Engineer: The target is a restriction endonuclease from an unclassified Mesorhizobium, possibly just one domain of it, and the binder is an antibody Fv.

Target: MGRLLLLWQDASISTKSIDVSCDLPAAIGLGRATIGCAHVYNQRARGFAATAPLIIGRSMHSSISSHCAGAERVPKAAQAEITQVIAAIDVVAGRGTAPRIRDQFITGLKGRGWSGEVPVSRDSDMTITSMKDGIGLCMQTGNMARMYADLIKLQTLYLDNAITAAVIVLPSQPLALQIGDNIAQATRLERELEIFRKAYHVPTLLIALE

Starting design: VH: EVQLEQSGAELMKPGASVKISCKATGYTLTDYVMEWIKQRPGHSLEWIGEISLAAGETYYNEKVKGKVTFTADASSNTAYMQLSSLTSEDSAVYYCARRDSGFDYWGQGTTLTVSS VL: DIELTQSPATLSVTPGDSVSLSCRASQSVRRNLHWYQQKSHESPRLLIKYVNKLESGIPSRFSGSGSGTDFTLSINSVETEDFGVYFCQQRLGGEATFGGGTKLDIK

Here is the predicted structure of the unmutated complex.
Amino acid sequence: MGRLLLLWQDASISTKSIDVSCDLPAAIGLGRATIGCAHVYNQRARGFAATAPLIIGRSMHSSISSHCAGAERVPKAAQAEITQVIAAIDVVAGRGTAPRIRDQFITGLKGRGWSGEVPVSRDSDMTITSMKDGIGLCMQTGNMARMYADLIKLQTLYLDNAITAAVIVLPSQPLALQIGDNIAQATRLERELEIFRKAYHVPTLLIALE
Amino acid sequence: EVQLEQSGAELMKPGASVKISCKATGYTLTDYVMEWIKQRPGHSLEWIGEISLAAGETYYNEKVKGKVTFTADASSNTAYMQLSSLTSEDSAVYYCARRDSGFDYWGQGTTLTVSS
Amino acid sequence: DIELTQSPATLSVTPGDSVSLSCRASQSVRRNLHWYQQKSHESPRLLIKYVNKLESGIPSRFSGSGSGTDFTLSINSVETEDFGVYFCQQRLGGEATFGGGTKLDIK
């Protein structure tokens, strides 16, 4: 069951058989990026090239990448809602602006029926940012170490059957550099999710703020 | 001090139409989805549907499709529900409610009576 | 449609008693289950969201538990202001559904 997933893993991984977790094997030499990444790259290129070439720092843009078939498991309507909310953020990025970016994002999500903070456990104040229709969402604009807590929270909810897929929204590296030091950023998380794929196997859509 | 204030009770004849208002104070109507709920005497709460001004979208319970129309006016911060072709089955208390995870604030209700 | 069945339909208790109200879903709603209280001649009031998160201002004698298809609202040491009807509500997908309610009456 999931035997193909192990064929594309690091050779240092145990020979123990693993199920069909999140890893869609590279059916061709292009790797897992082919399953959703060509589409993602086109959106990034189009979003950047097709927006307003005269306008710099006008509206927030976004790009996506997929972990464990996240782009297939997160409904297209939910993806569209989130990207529309991001595009409506009108904060000019700079140091100290992360709270305003977060506030506008959360307000936009609530206007489209996304929840406020959702508890991970009854016995703790730990929460994820939002949820809608079984899709858990974390927005991380803080210290980069906090993005690993977000992974653990989402994995917990997934194993508890509280969510079926996840979205993580965080700055691109250029935006992270504009808003502070050691800020969570999408390129790093993408690389690390490759390494962590057995530990974090929630179908997840990563959305980078640009 | 979030409040939802609904229009007053209505006495209508079968076949008429009625429009119930829900004015929000203490928050901006576009920031939250507005829900509409029906409760007939001695019955449970029935979800009618919702409107999202932010998305420009409305969603209706399949059972009321064609009977109900939601609108809103952002400048007056007021949502509306119109019921058409009234029958005695439409006699109920109608609530508006704000959605923030659950339905966290409710209007006081509008009693609609449809009788010959 | 996801149906919610609440039991018992009516529960008569004396102030100070502890009670549990049941809500059963016809299929899993995961954790998308909320509880409301409606007193006579009043609008419903949100008590608990997402199974077990108390709404701001709700007394700690209220608690929720369960998952999937079986959910419970518990009231430790019922007070006189707690009498009324309690509804569970789900919204896993696009449509919301309410249970039939449990009336909590004074004995």

Where is the site?

Analyst: It spans a helix carrying Lys110 and Arg112, the stretch from Gly113 to Arg122, and patches around Met131 and Ala162. Numbering is sequential along each chain. Binder residues are marked heavy or light, and all others are the target's. Every structure and outcome here is a prediction, with no binding measurements behind it.

Engineer: The first trial is light R30H/R31E. Light Arg30 touches Asn161, Ala162 and Thr164, while light Arg31 touches Ala162 and hydrogen-bonds to the Pro119 backbone. What happens?

Analyst: Binding is predicted to weaken greatly. The glutamate forms a salt bridge with Arg122, but the histidine keeps only Asn161. The pose shifts and heavy Ala54 loses its hydrogen bond to Arg112, so the new charge pair apparently cannot cover the losses.

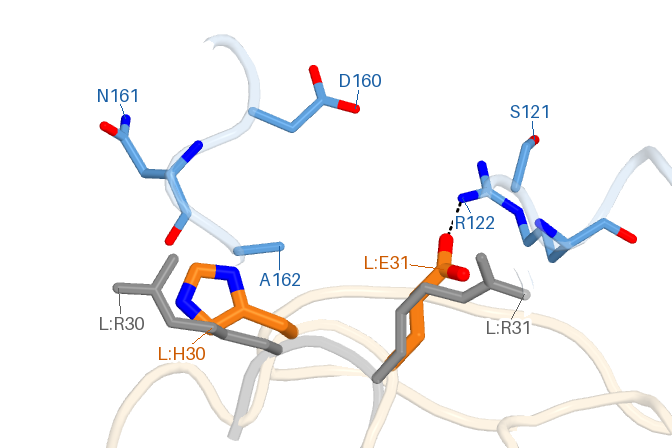
Light R30H/R31E near Arg122 and Asn161, with old side chains gray, new ones orange and target residues blue. Each close-up shows one of several predicted models, with close polar atoms joined by dashes; the description keeps to bonds found in a majority of the models.

Engineer: What about heavy R99Y with light R31F? Heavy Arg99 hydrogen-bonds to the Gly113 backbone, close to the like-charged Lys132.

Analyst: The calculation disfavors it. The tyrosine finds no steady partner, and the phenylalanine lies along Pro119, Val120 and Ser121. The pose moves again, gaining some polar contacts and losing others, perhaps to accommodate the rings.

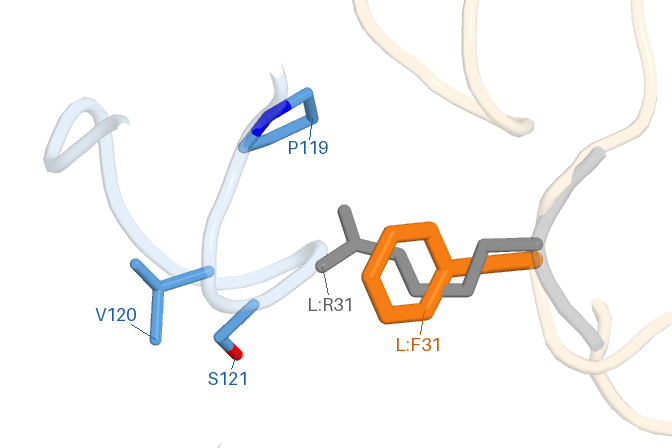
Light R31F beside Pro119, Val120 and Ser121.

Engineer: Next is heavy A55P with light Y50L/L92K. Heavy Ala55 grazes Arg112, light Leu92 grazes Asp133, and light Tyr50 rests against Ser115, Val118 and Met131.

Analyst: This is expected to be a much weaker binder, with no reliable placement on the target. Tyrosine had the broadest contact to lose, though any of the substitutions could be responsible.

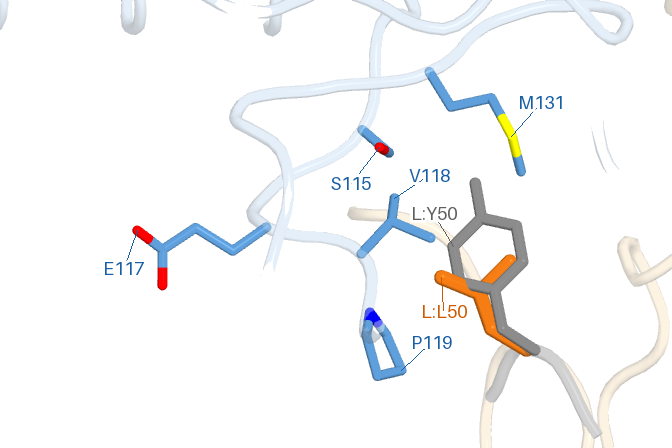
Light Y50L among Ser115, Val118 and Met131.

Engineer: And light R31V/K53W? Light Lys53 touches Pro119, the residue light Arg31 hydrogen-bonds to.

Analyst: The pair is predicted to strengthen binding and replaces the starting design as the reference. Valine keeps the Ala162 contact, while tryptophan covers Glu117, Val118 and Pro119. Light Arg91, Leu92 and Gly93 also engage Asp133. Nonpolar side chains plausibly suit this partly hydrophobic surface better than long, charged ones.

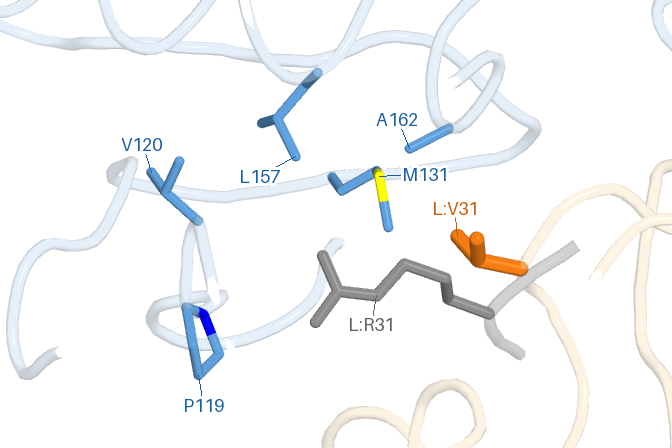
Light R31V near Pro119, Met131 and Ala162.

Engineer: How does heavy D31I/D100Q fare? Heavy Asp31 touches Thr107 and shares a backbone hydrogen bond with Gly111. Heavy Asp100 forms a salt bridge with Lys110 and hydrogen-bonds to the Gly116 backbone.

Analyst: It is strongly disfavored by the calculation, which yields no dependable complex. Neutral glutamine cannot make that salt bridge, a likely cost, although the isoleucine may contribute.

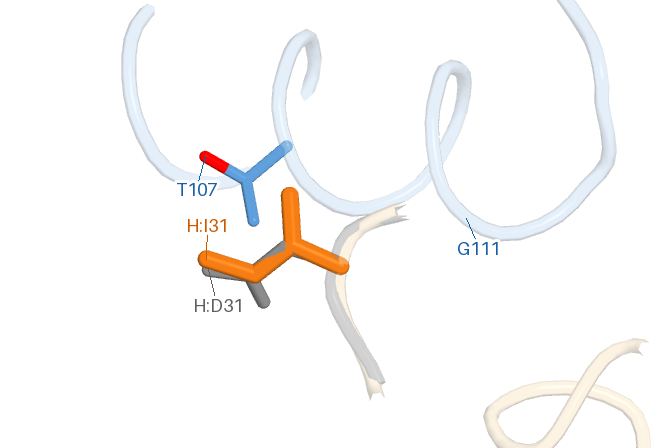
Heavy D31I beside Thr107 and Gly111.

Engineer: Consider heavy S101R with light S28Y. Heavy Ser101 just brushes Ser115 and Gly116, and light Ser28 has no steady contact.

Analyst: Predicted binding is far weaker. Arginine reaches Gly116 and Glu117, and tyrosine reaches Asn161, but light Tyr50 loses Ser115. Crowding beside that loop is possible, though the contacts hardly explain so large a drop.

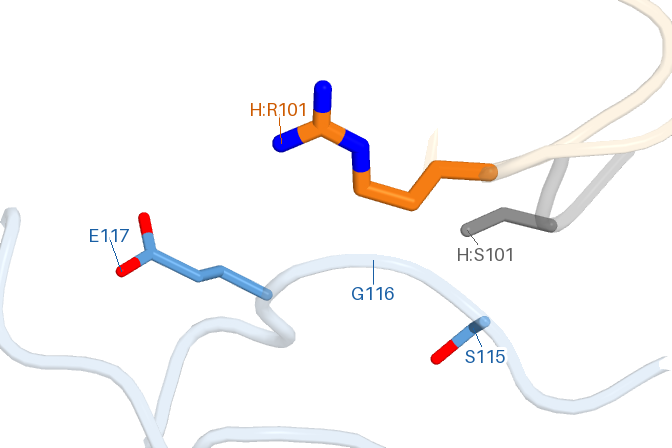
Heavy S101R next to Ser115, Gly116 and Glu117.

Engineer: What if heavy S101D comes with light Y50V/L92F? Light Leu92 now touches Asp133, and light Tyr50 still spans Ser115, Val118 and Met131.

Analyst: A much weaker binder is expected, and its position is uncertain. Valine probably cannot fill the tyrosine's space, but the other substitutions cloud the cause.

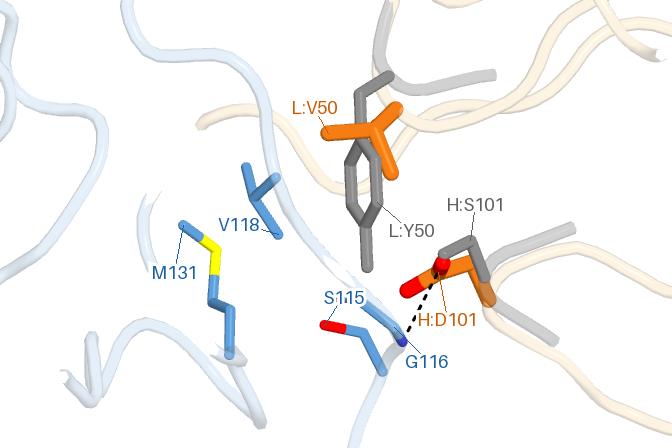
Light Y50V and heavy S101D around Ser115, Gly116, Val118 and Met131.

Engineer: Then comes heavy R99V with light G93S. Heavy Arg99 lies against Gly113, and the light Gly93 backbone hydrogen-bonds to Asp133.

Analyst: This is predicted to weaken binding. Valine holds no steady contact and serine only skims Asp133, which light Arg91 and Leu92 also release. Loosening that patch may be part of the cost.

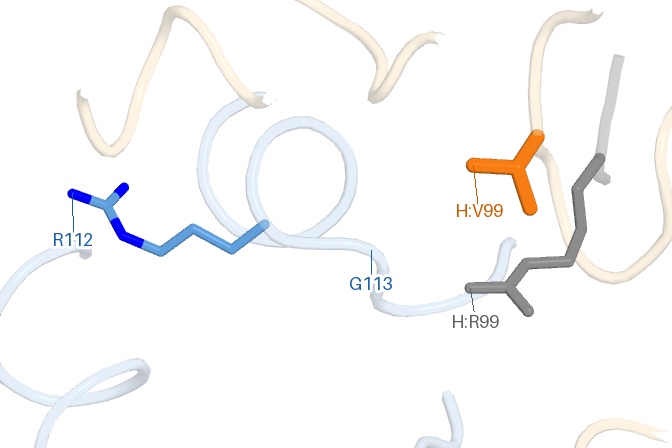
Heavy R99V near Arg112 and Gly113.

Engineer: How about heavy A54Y/D100W with light G93K? Heavy Ala54 touches Gly111 and bonds to Arg112 through its backbone. The other two hold Lys110 and Asp133, respectively.

Analyst: The calculation heavily disfavors this and cannot place the antibody with confidence. The Lys110 charge partner is removed again, and the added bulk may not fit.

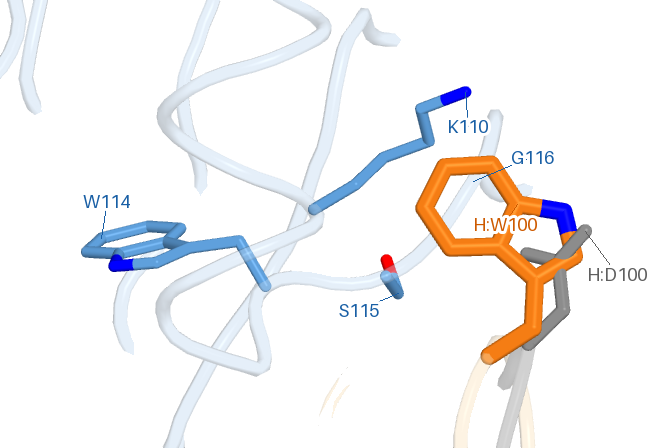
Heavy D100W beside Lys110, Trp114 and Gly116.

Engineer: Take heavy Y32L/V33I, where the tyrosine touches Lys110 and the valine touches Arg112.

Analyst: Predicted binding is about unchanged, so the reference stays. Both contacts survive and isoleucine adds Gly113, while the salt bridge from light Arg91 to Asp133 disappears. These heavy positions seem to tolerate other hydrophobic shapes.

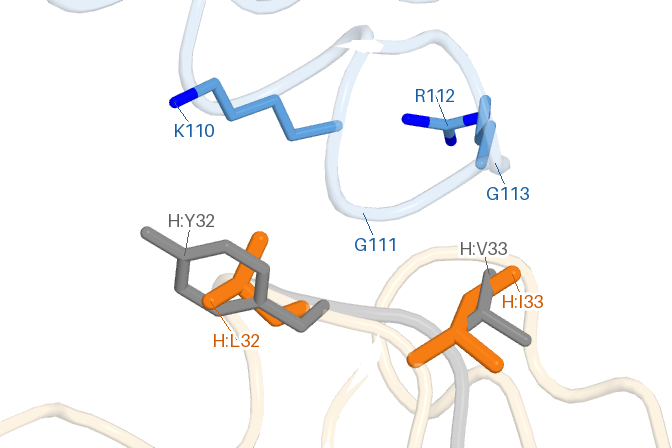
Heavy Y32L/V33I against Lys110, Arg112 and Gly113.

Engineer: What of light V31F/N52R/G93N? Light Val31 touches Ala162, light Asn52 is in marginal contact with Arg122, and light Gly93 bonds to Asp133.

Analyst: It is expected to be a weaker binder. Phenylalanine spreads over Asp160, Asn161 and Ala162, but neither other newcomer finds a steady partner, and light Arg30, Tyr50 and Trp53 each lose a contact. The ring may displace its neighbors, and arginine is a poor electrostatic match for Arg122.

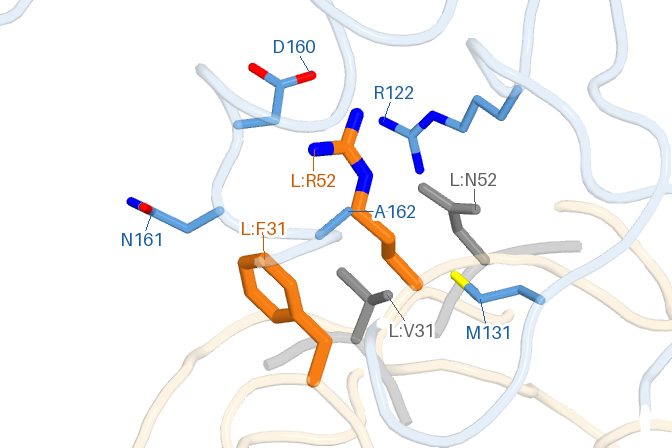
Light V31F/N52R near Arg122, Asn161 and Ala162.

Engineer: Suppose heavy R99W accompanies light V31R, replacing the residues that touch Gly113 and Ala162.

Analyst: That is predicted to weaken binding sharply, leaving no trustworthy pose. The starting design accommodates light Arg31, so the tryptophan is the likelier suspect, though it is not isolated.

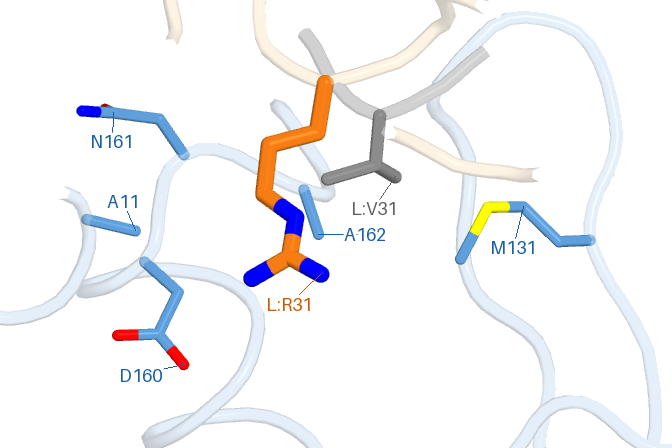
Light V31R near Met131, Asp160 and Ala162.

Engineer: And heavy R99Q with light N52F/G93N? Heavy Arg99 still sits near Lys132, light Asn52 grazes Arg122, and light Gly93 bonds to Asp133.

Analyst: The calculation favors it, and all three carry into the new reference. Phenylalanine lies against Pro119, Ser121 and Arg122, while glutamine has no steady contact and asparagine only brushes Asp133. Heavy Ser101 gains hydrogen bonds to the Gly116 and Glu117 backbones, although a few light-chain contacts lapse. The ring's packing may help. Relieving repulsion from Lys132 could too, but other neutral replacements of heavy Arg99 appear in disfavored variants.

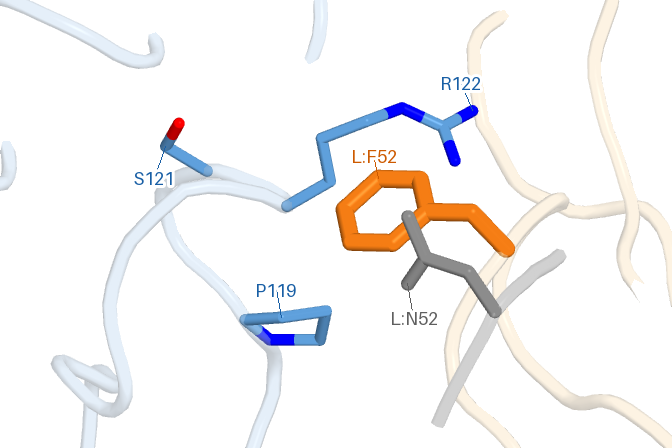
Light N52F against Pro119, Ser121 and Arg122.

Engineer: Now heavy S52F/D100T with light Y50F. Heavy Ser52 hydrogen-bonds to the Gly111 backbone and heavy Asp100 pairs with Lys110. Light Tyr50 hydrogen-bonds to Ser115 while touching Val118, Pro119 and Met131.

Analyst: Expect a far weaker binder, with no convincing docked arrangement. Two hydroxyls and a negative charge vanish together, so these polar anchors probably matter, but their shares are unknown.

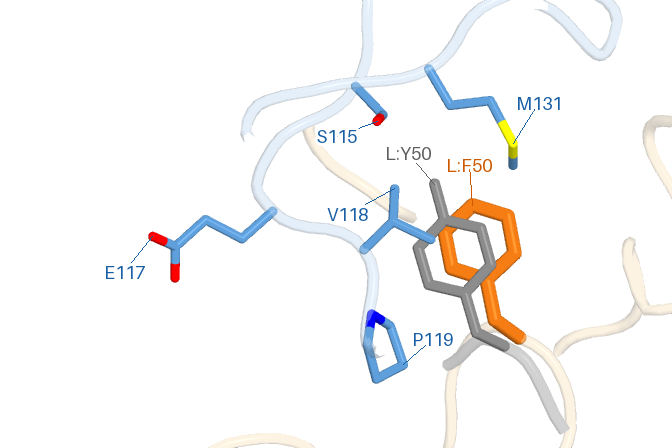
Light Y50F near Ser115, Val118, Pro119 and Met131.

Engineer: What does light V31I/G94R do? Light Val31 touches Ala162, and light Gly94 scarcely reaches Asp133.

Analyst: It is predicted to strengthen binding and becomes the reference. Isoleucine's extra carbon extends the contact to Met131, a plausible hydrophobic gain. The arginine sits near the like-charged Lys132, so its contacts suggest no benefit.

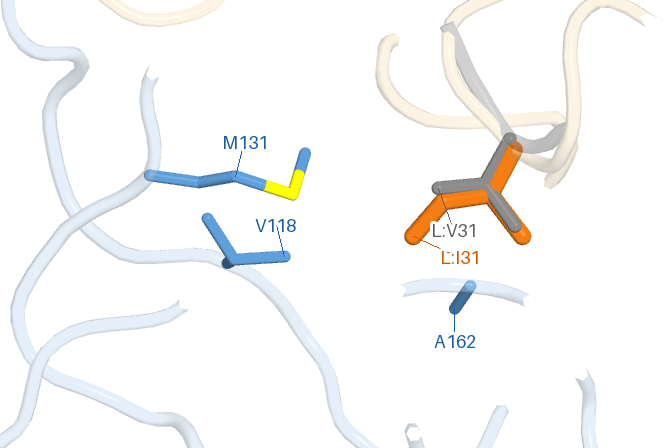
Light V31I near Val118, Met131 and Ala162.

Engineer: Next, heavy A54R/S101N. Heavy Ala54 contacts Gly111 and Arg112, and heavy Ser101 bonds to the Gly116 and Glu117 backbones.

Analyst: The pair is disfavored by the calculation. Asparagine keeps both bonds, but arginine touches Gly108 and Gly111 without the bond to Arg112. Light Ile31 also loses Met131, and light Tyr50 its bond to Ser115. Larger residues here may disturb the wider fit.

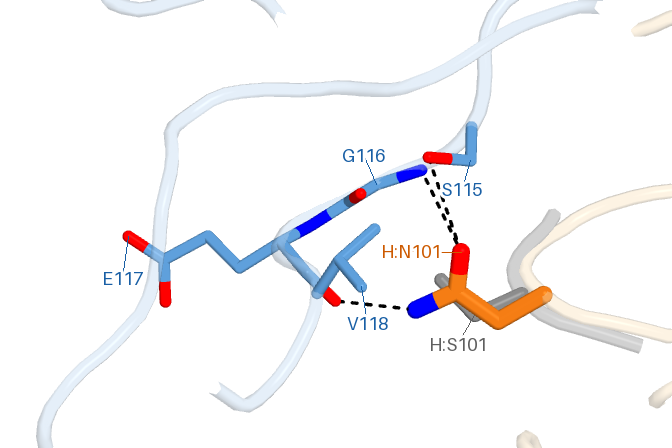
Heavy S101N beside Ser115, Gly116 and Glu117.

Engineer: And light I31T/L92Y/R94N? Light Ile31 touches Met131 and Ala162, light Leu92 skims Asp133 and Gly134, and light Arg94 lies near Lys132.

Analyst: Binding is predicted to weaken greatly. Threonine retains only Ala162, and tyrosine has no steady partner. The asparagine's backbone bonds to Asp133 and light Arg30 gains bonds to Asn161, apparently without compensating. Lost hydrophobic contact may contribute, but the size of the drop is unexplained.

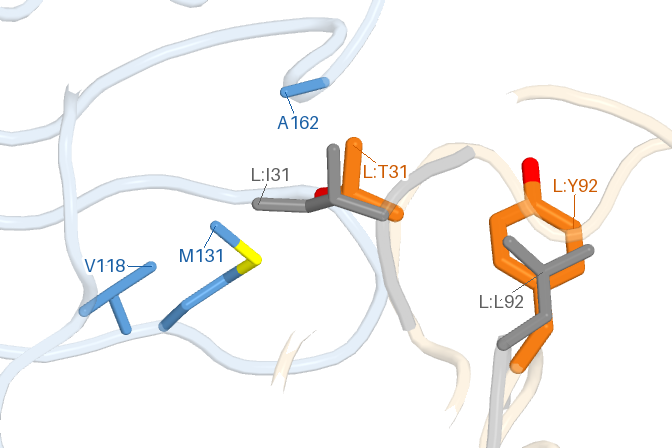
Light I31T/L92Y in the region of Val118, Met131 and Ala162.

Engineer: Which design is best overall?

Analyst: The one carrying heavy R99Q and light R31I/N52F/K53W/G93N/G94R. It has a confidently modelled interface and is expected to be a much stronger binder than the start.

Final design: VH: EVQLEQSGAELMKPGASVKISCKATGYTLTDYVMEWIKQRPGHSLEWIGEISLAAGETYYNEKVKGKVTFTADASSNTAYMQLSSLTSEDSAVYYCARQDSGFDYWGQGTTLTVSS VL: DIELTQSPATLSVTPGDSVSLSCRASQSVRINLHWYQQKSHESPRLLIKYVFWLESGIPSRFSGSGSGTDFTLSINSVETEDFGVYFCQQRLNREATFGGGTKLDIK

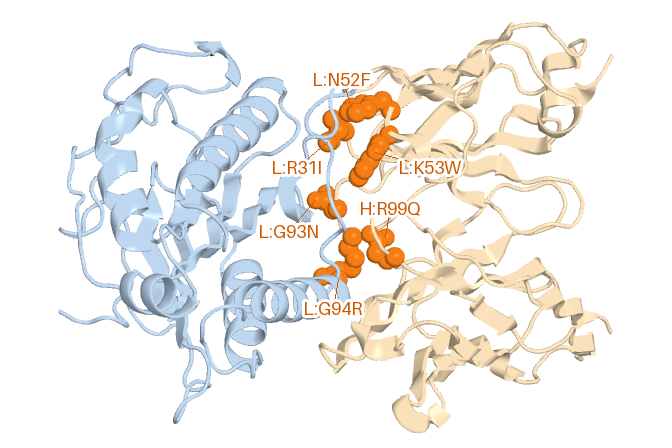
The whole final complex, with the target pale blue, the binder pale orange and side chains that differ from the start as orange spheres.

Engineer: So what does this target want from a binder?

Analyst: On the heavy chain, the predictions favor polar anchors: heavy Asp100 opposite Lys110, and small heavy Ser52, Ala54 and Ser101 where they can hydrogen-bond along the stretch from Gly111 to Glu117. Heavy Asp31 adds a backbone bond to Gly111, and heavy positions 32 and 33 accept hydrophobic alternatives.

On the light chain, they favor aromatic cover around Pro119 from light Tyr50, Phe52 and Trp53, with the tyrosine also bonding to Ser115. A branched aliphatic residue at light 31 suits Met131 and Ala162, beside light Arg30 on Asn161.

They disfavor variants that replace heavy Asp100 or light Tyr50, enlarge heavy 54 or 101, or put a ring at heavy 99 or light 31. Because every trial combines substitutions, each preference remains an inference.